Designing a Minibinder Against the Ferric Uptake Regulation Protein

The target is the ferric uptake regulation protein from Clostridia, shown here as a sequence that may be only one domain of it. In bacteria, proteins of this family control genes for iron uptake.

Target sequence: MQTRGQKLTKQRLAIIRVLNESELPLTAEEIFLRVKEGNENTSLATVYRNLKNLVSAGLVVKSGLLDDKVQYRLQSAPHSHNLVCLGCHKVIQLSQCPLDCLTETIGQKEGFTVTEHRMELYGYCTDCGKKTAES

The starting design is a minibinder of 71 residues built from three helices.

Starting design: SLSDEEWDEIDELLMEAFREISRKIRREGRISRRQVRRIVWRILARMPLSDEVVDDHVEVAMDFAIDFLNQ

The two are predicted to dock like this:
Amino acid sequence: MQTRGQKLTKQRLAIIRVLNESELPLTAEEIFLRVKEGNENTSLATVYRNLKNLVSAGLVVKSGLLDDKVQYRLQSAPHSHNLVCLGCHKVIQLSQCPLDCLTETIGQKEGFTVTEHRMELYGYCTDCGKKTAES
Amino acid sequence: SLSDEEWDEIDELLMEAFREISRKIRREGRISRRQVRRIVWRILARMPLSDEVVDDHVEVAMDFAIDFLNQ
């Protein structure tokens, strides 16, 4: 049994805390400044090294650019939500998960932590007709 | 598995590499991956690190270099 999977360095925990408290993705420099305010024994090199480790571990993701600099955020559970038209076979990917509450409820009922899910609904787009009625 | 003191030493050396990378970018307006690798390898050679560990830190330095170039 590997007992060291929970051992996070002080520096990694500080980075996670900063990202958890932020409503927006942050650049490495922004993370450094906020970690430094709470932990005076850090450097920019320390932040970059630990971000690389956190990204490799799947706990942090690179999430866009600000002034051509990479921004980081905590990893959220991945989702895949598709509507498939049986007439023209186009696939529409939904941008927001309509099942967040349901997956949480099911996870709790089954004693299970849901990290990702896929949802595919089959039917007909407006152009292909009305094979399935929605109430 | 490196001690906390060994990781601190790596971070100090990596800051030295970052400073050298930034100076080269300021002077020349660009830097290549090969140049970043050369800097990181030379500086981290001061510790008895495996090739894999040193190359992992080349990738860390590349992330810094890309941000510093104002892409």
């Amino acid at each position: 049994m590997q007992t060291r999977g929970q051992k996070l360095t002080k520096q990694r925990l500080a980075i996670i805390r900063v990202l958890n408290e932020s409503e927006l993705p942050l650049t490495a420099e922004e993370i450094f400044l906020r970690v430094k305010e709470g932990n005076e024994n850090t450097s920019l090199a320390t932040v970059y090294r630990n971000l690389k480790n956190l990204v490799s571990a799947g706990l942090v993701v690179k999430s866009g650019l600000l002034d051509d600099k990479v921004q980081y955020r905590l990893q959220s559970a991945p989702h895949s939500h598709n509507l498939v038209c049986l007439g023209c076979h186009k696939v529409i990917q939904l941008s927001q998960c309509p099942l967040d509450c349901l997956t949480e409820t099911i996870g709790q009922k089954e004693g299970f932590t849901v990290t990702e899910h896929r949802m595919e609904l089959y039917g007909y787009c407006t152009d292909c007709g009305k094979k399935t009625a929605e109430s | 598995s490196l001690s906390d003191e060994e990781w601190d030493e790596i971070d100090e050396l990596l800051m030295e590499a970052f400073r050298e990378i930034s100076r080269k970018i300021r002077r020349e307006g660009r830097i290549s991956r090969r140049q970043v690798r050369r800097i990181v390898w030379r500086i981290l050679a001061r510790m008895p690190l495996s090739d894999e560990v040193v190359d992992d830190h080349v990738e860390v330095a590349m992330d810094f270099a890309i941000d510093f170039l104002n892409q």

Helices 1 and 3 of the binder face the target. From helix 1, W7 lies on target R49, D11 pairs with R49 and hydrogen-bonds to T46, and L14, M15 and F18 cover a greasy patch around L44, A45 and Y48. From helix 3, H57 and V60 sit near R49, D63 forms a salt bridge with K62, F64 packs against L44 and Y48, and D67 hydrogen-bonds to Y48 and to the backbone of V70. Helix 2 makes no steady contact. The structures and the binding outcomes described below are all computer predictions; nothing here has been measured in a laboratory.

1. The first variant carried V60->T. V60, on helix 3 of the binder, packed on target residues Y48, R49 and K52. What V60->T produced, where the target is concerned, was much weaker predicted binding, so V60 stayed. The model no longer placed the binder with confidence, and no contacts for T60 can be read. Threonine is close to valine in size but more polar, so a likely reason is the loss of a purely greasy surface here.

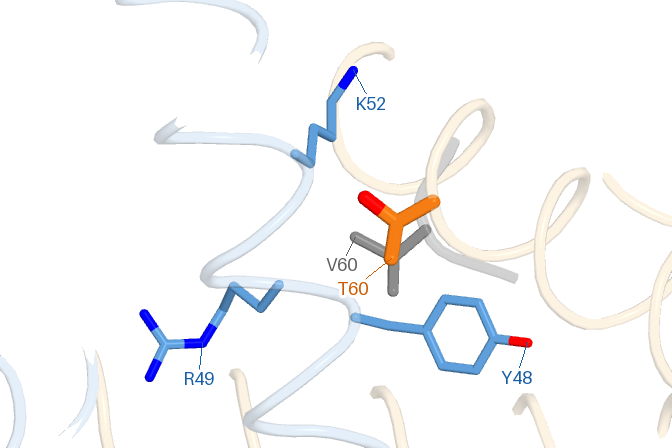
Close-up of V60->T, with the old side chain in gray, the new one in orange and target residues Y48, R49 and K52 in blue. Only one of the repeated predictions is pictured each time, with dashes for its possible hydrogen bonds; a bond that most other predictions lack is treated as absent in the text.

2. The next change was M15->I, on helix 1. M15 packed on S43, L44 and A45 of the target. Relative to the working design, M15->I was predicted to make a far poorer binder, and M15 was kept. Again the modelled complex was too uncertain to show new contacts. Both side chains are hydrophobic, so shape is the likelier issue: isoleucine is branched and stiffer where methionine is long and flexible.

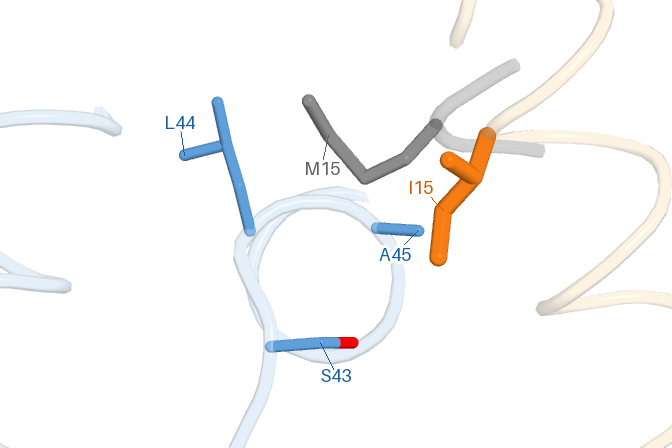
Close-up of M15->I beside target residues S43, L44 and A45.

3. One position earlier on helix 1, L14->M was tried. L14 packed on target A45. The predicted effect on binding, judged against the working design, was a plain improvement, and M14 was carried forward. The contacts do not explain it, since M14 touched A45 only lightly, less than leucine had. All that can be said is that this spot accepts a flexible hydrophobic side chain.

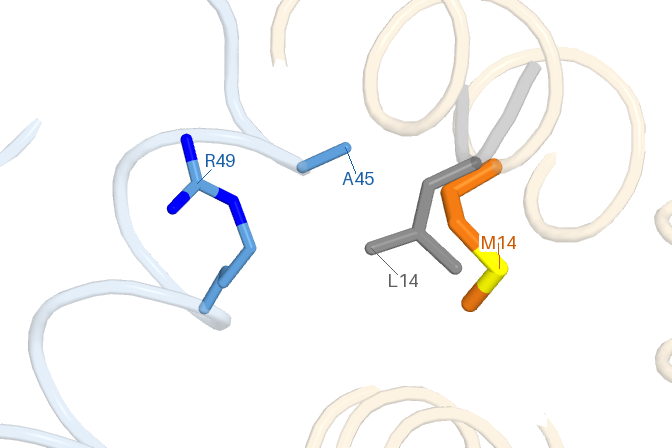
Close-up of L14->M with target residues A45 and R49.

4. Attention moved to F18 on helix 1, which packed on target residues L44, A45 and Y48. The change was F18->W. This variant was predicted to be strongly detrimental, and the working design kept F18. No reliable placement emerged, so W18 has no contacts to report. Tryptophan is aromatic too, but larger, and may simply be too bulky for this spot.

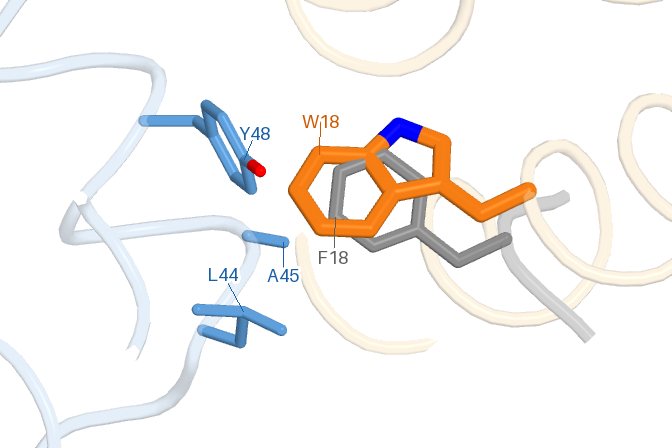
Close-up of F18->W with target residues L44, A45 and Y48.

5. The same residue was then changed the other way in size, F18->V, with the same three target neighbors at stake. The variant was probably a much worse binder, according to the prediction, and F18 remained. The pose was once more too doubtful to yield contacts. Valine is small and has no ring, so it probably leaves much of the greasy patch uncovered.

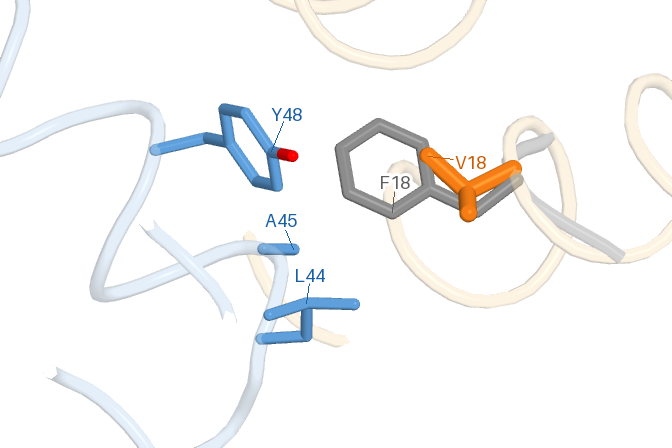
Close-up of F18->V, laid onto the earlier design's pose, with target residues L44, A45 and Y48.

6. Two helix 1 changes came together in W7->E/D11->S. W7 packed on target R49; D11 packed on T46, hydrogen-bonded to it and formed a salt bridge with R49. What the pair produced, where the target is concerned, was far weaker predicted binding, and neither change was kept. Neither new residue had a dependable position. Serine has no charge to offer R49, which may have contributed, but the two effects cannot be separated here.

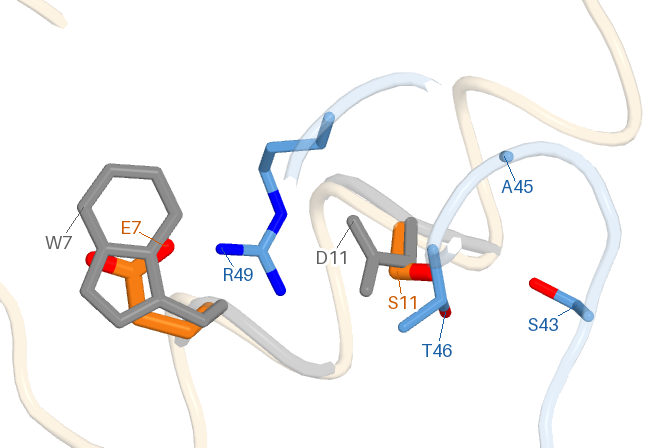
Close-up of W7->E/D11->S, laid onto the earlier design's pose, with target residues S43, A45, T46 and R49.

7. Near the end of helix 3, the change was D67->E. D67 packed on and hydrogen-bonded to target Y48, and its side chain also hydrogen-bonded to the backbone of V70. Relative to the working design, D67->E was predicted to give a much poorer binder, so D67 stayed. The model gave no trustworthy contacts for E67. The charge is the same and only the length differs, which suggests that the longer side chain fits badly.

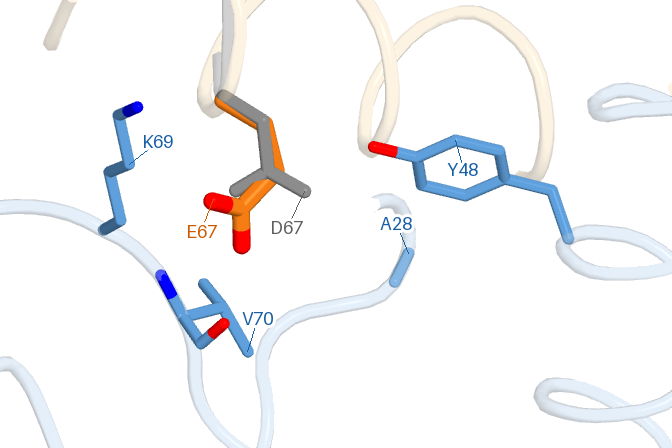
Close-up of D67->E, laid onto the earlier design's pose, with target residues A28, Y48, K69 and V70.

8. Three acidic residues changed at once in D11->P/D63->A/D67->Y. D11 served T46 and R49, D63 packed on Y48 and paired with K62, and D67 held Y48 and the V70 backbone. The predicted effect, judged against the working design, was a large reduction, and all three aspartates were retained. None of the new residues could be placed with confidence. Three negative charges facing a partly basic surface were lost, a plausible cause, though no single change can be blamed.

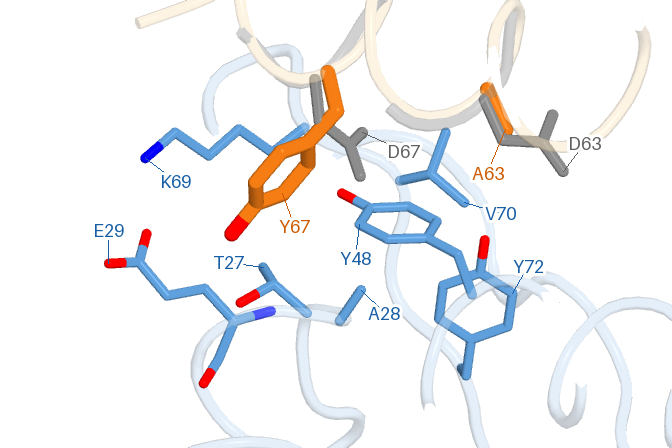
Close-up of D63->A and D67->Y from this variant, laid onto the earlier design's pose, with target residues including Y48, K69 and V70.

9. Helix 3 alone was altered in D63->G/F64->K/D67->T. D63 and D67 had the roles just described, while F64 packed on target L44 and Y48. This variant was predicted to be severely detrimental, and the working design was unchanged. No contacts could be assigned. Putting a charged lysine where phenylalanine had met a greasy patch is an unpromising swap, but its share of the loss is unknown.

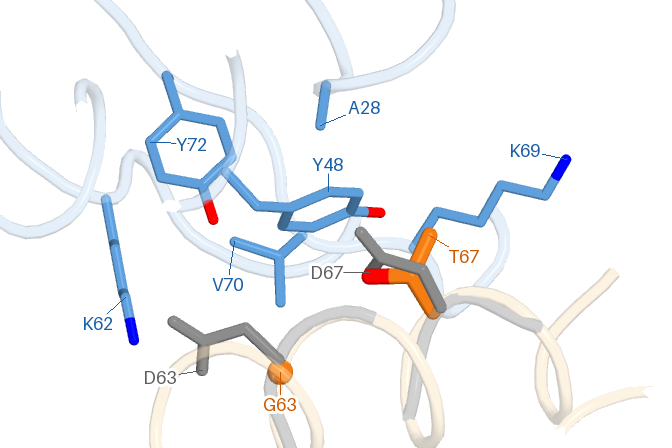
Close-up of D63->G and D67->T from this variant, laid onto the earlier design's pose, with target residues including Y48, K62, K69 and V70.

10. F18 was revisited with F18->M, its partners still L44, A45 and Y48 of the target. The variant was probably a much worse binder, by prediction, and F18 was kept. This time the pose held, and M18 packed on the same three residues. The contact list therefore does not account for the drop; the loss of the aromatic ring is a possible reason.

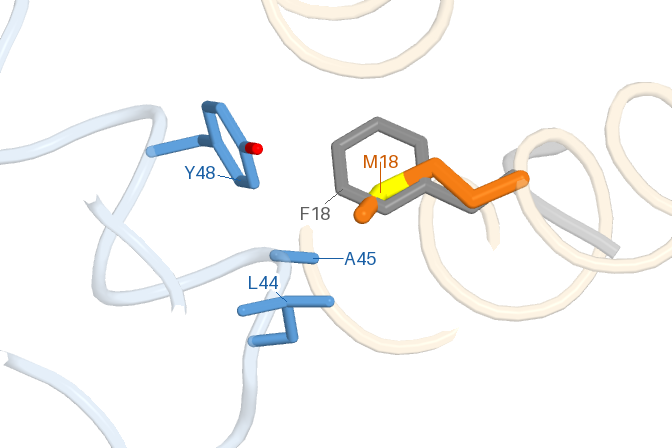
Close-up of F18->M with target residues L44, A45 and Y48.

11. The next variant, E28->D/W41->R/D55->L, changed one residue on each of the three helices. None of the old residues had a steady contact with the target. What the trio produced, where the target is concerned, was plainly tighter predicted binding, and all three changes were carried forward. The new residues did not touch the target either. The one gain was elsewhere, where the binder's unchanged D4 now packed on target K7. The contacts do not show how the changes helped, or which of them mattered.

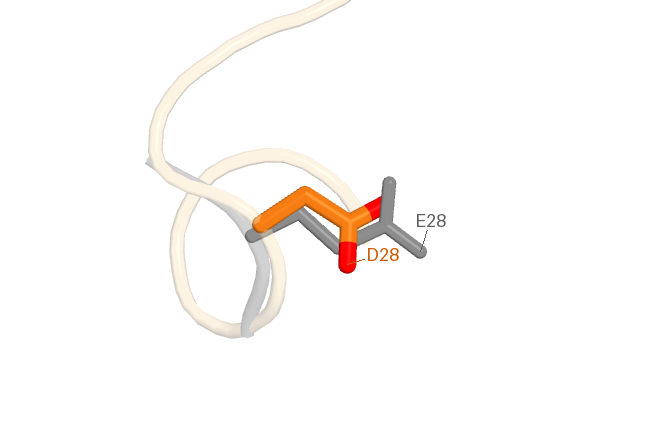
Close-up of E28->D, where no target residue lies close enough to be drawn.

12. F18->L/E59->D/D67->L came next. F18 packed on L44, A45 and Y48, E59 on target K52, and D67 hydrogen-bonded to Y48 and the V70 backbone. Relative to the working design, this variant was predicted to be a far poorer binder, and none of its changes was kept. The model could not settle on a pose. Leucine at 67 cannot form the side-chain hydrogen bonds of aspartate, a likely contributor among three untested separately.

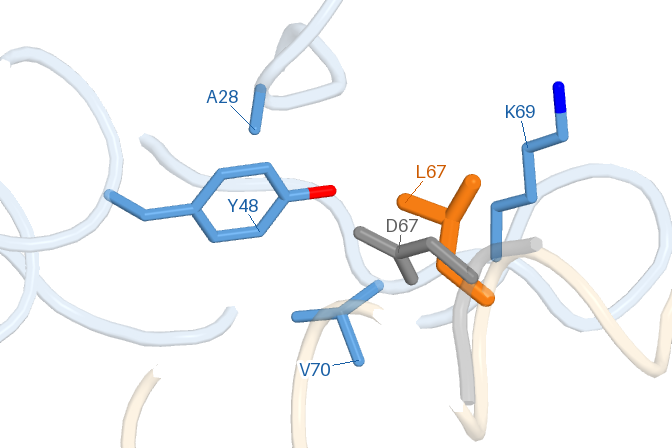
Close-up of D67->L from this variant, laid onto the earlier design's pose, with target residues A28, Y48, K69 and V70.

13. In L2->M/F18->M/D63->E, L2 had only grazed target R4, F18 covered its usual patch, and D63 packed on Y48 and paired with K62. The predicted effect, judged against the working design, was a large reduction, so all three original residues stayed. E63 kept both of its contacts, M18 kept A45 and Y48 but not L44, and M2 had no steady contact. D4 lost its packing on K7, while the binder's Q71 gained a hydrogen bond to E29. F18->M had been costly alone, so it probably contributed here.

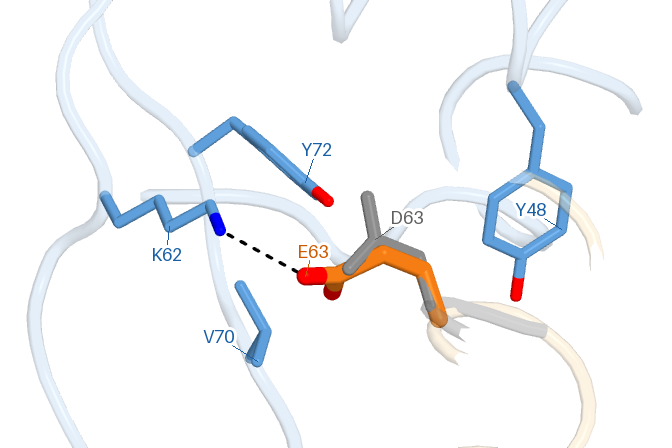
Close-up of D63->E from this variant with target residues Y48, K62, V70 and Y72.

14. D11->P was then tested by itself. D11 packed on and hydrogen-bonded to target T46 and formed a salt bridge with R49. This variant was predicted to be strongly detrimental, and D11 remained. P11 had no credible placement. Proline carries no charge for R49 and also tends to disrupt a helix, so either could be responsible.

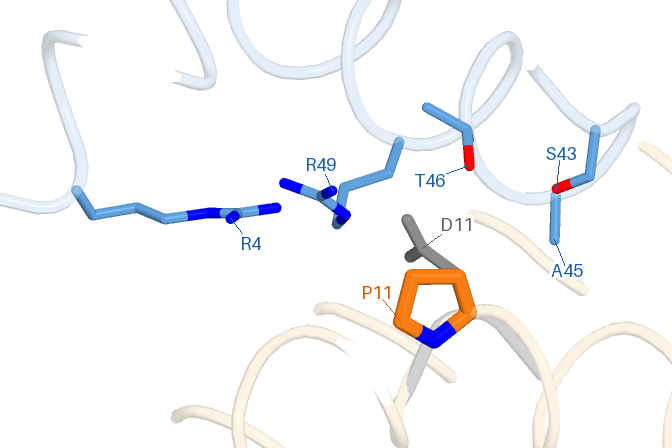
Close-up of D11->P, laid onto the earlier design's pose, with target residues R4, S43, A45, T46 and R49.

15. Two aromatic residues changed together in W7->Y/H57->Y. W7 packed on target R4 and R49, and H57 packed on R49 from the other helix. The variant was probably a better binder, by a plain predicted margin, and both tyrosines were carried forward. Y7 packed on R49 alone, while Y57 packed on it and added a hydrogen bond. D8 gained a hydrogen bond to Q11 but lost its salt bridge with K7, D4 lost its packing on K7, and D11 now also packed on A45 and R49. Tyrosine offers both a ring and a polar hydroxyl, which may suit the arginine, though the two changes were not separated.

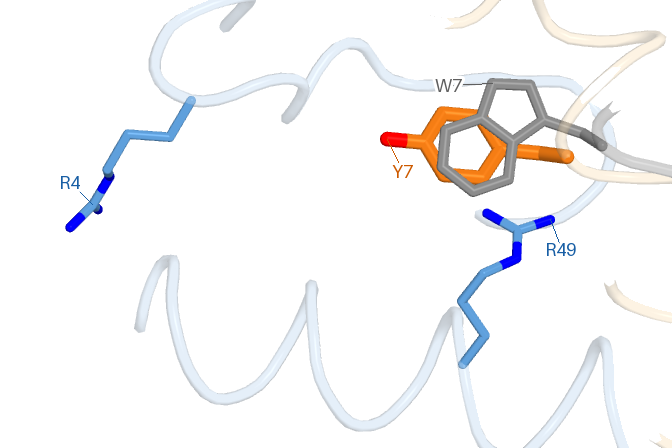
Close-up of W7->Y from this variant with target residues R4 and R49.

16. The last variant was D56->Q/D63->E/N70->F, all on helix 3. D56 had no steady contact, D63 packed on Y48 and paired with K62, and N70 packed on target D68 and hydrogen-bonded to its backbone. What the trio produced, where the target is concerned, was much weaker predicted binding, and it was set aside. No contacts could be read with confidence. Phenylalanine cannot replace asparagine's side-chain hydrogen bond, which may be part of the reason.

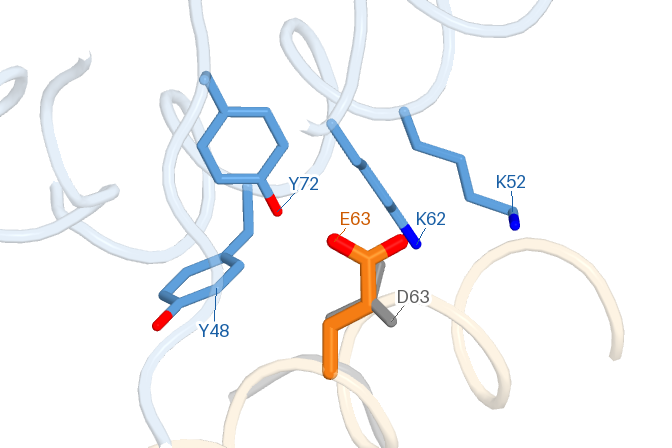
Close-up of D63->E from this variant, laid onto the earlier design's pose, with target residues Y48, K52, K62 and Y72.

The overall best is therefore the variant from paragraph 15. It differs from the starting design by L14->M, E28->D/W41->R/D55->L and W7->Y/H57->Y, and it is predicted to bind far better than that start.

Final design: SLSDEEYDEIDELMMEAFREISRKIRRDGRISRRQVRRIVRRILARMPLSDEVVLDYVEVAMDFAIDFLNQ

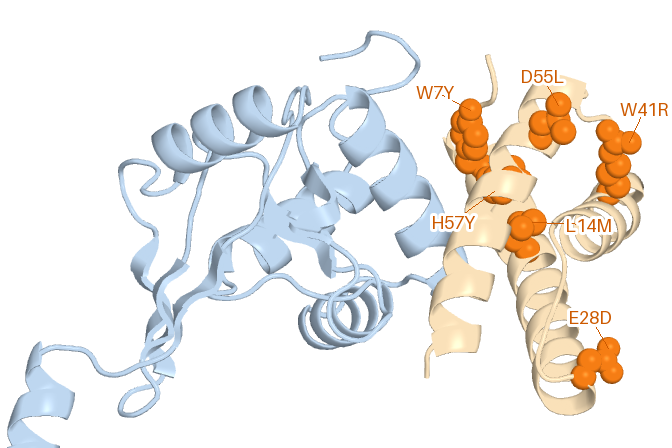
The whole final complex, with the target in pale blue, the binder in pale orange and the side chains that differ from the start as orange spheres.

What does this target want from a binder? The predictions favor a greasy center with acidic residues around it. At the center, position 18 calls for phenylalanine: tryptophan, valine and methionine each cost a great deal alone, and leucine failed in company. M15 and V60 should stay hydrophobic, and even the close substitutes isoleucine and threonine were poorly tolerated. F64 packs on the same patch, but was tested only alongside other changes. Position 14 is more forgiving and favored methionine.

Around that center, aspartate is the side chain to keep. D11 answers T46 and R49, and proline there was costly by itself. D67 reaches Y48 and the V70 backbone, and even glutamate was too great a change. D63 pairs with K62, but its replacements were never tried alone, so its importance is likely rather than shown. The same caution applies to N70 at D68. Tyrosines at 7 and 57 are favored as a pair against R49.

The things to avoid are resizing F18, lengthening D67, and removing acidic residues that face the target's basic ones. Finally, changes away from the interface can matter: the trio at 28, 41 and 55 was predicted to help, for reasons the contacts do not reveal.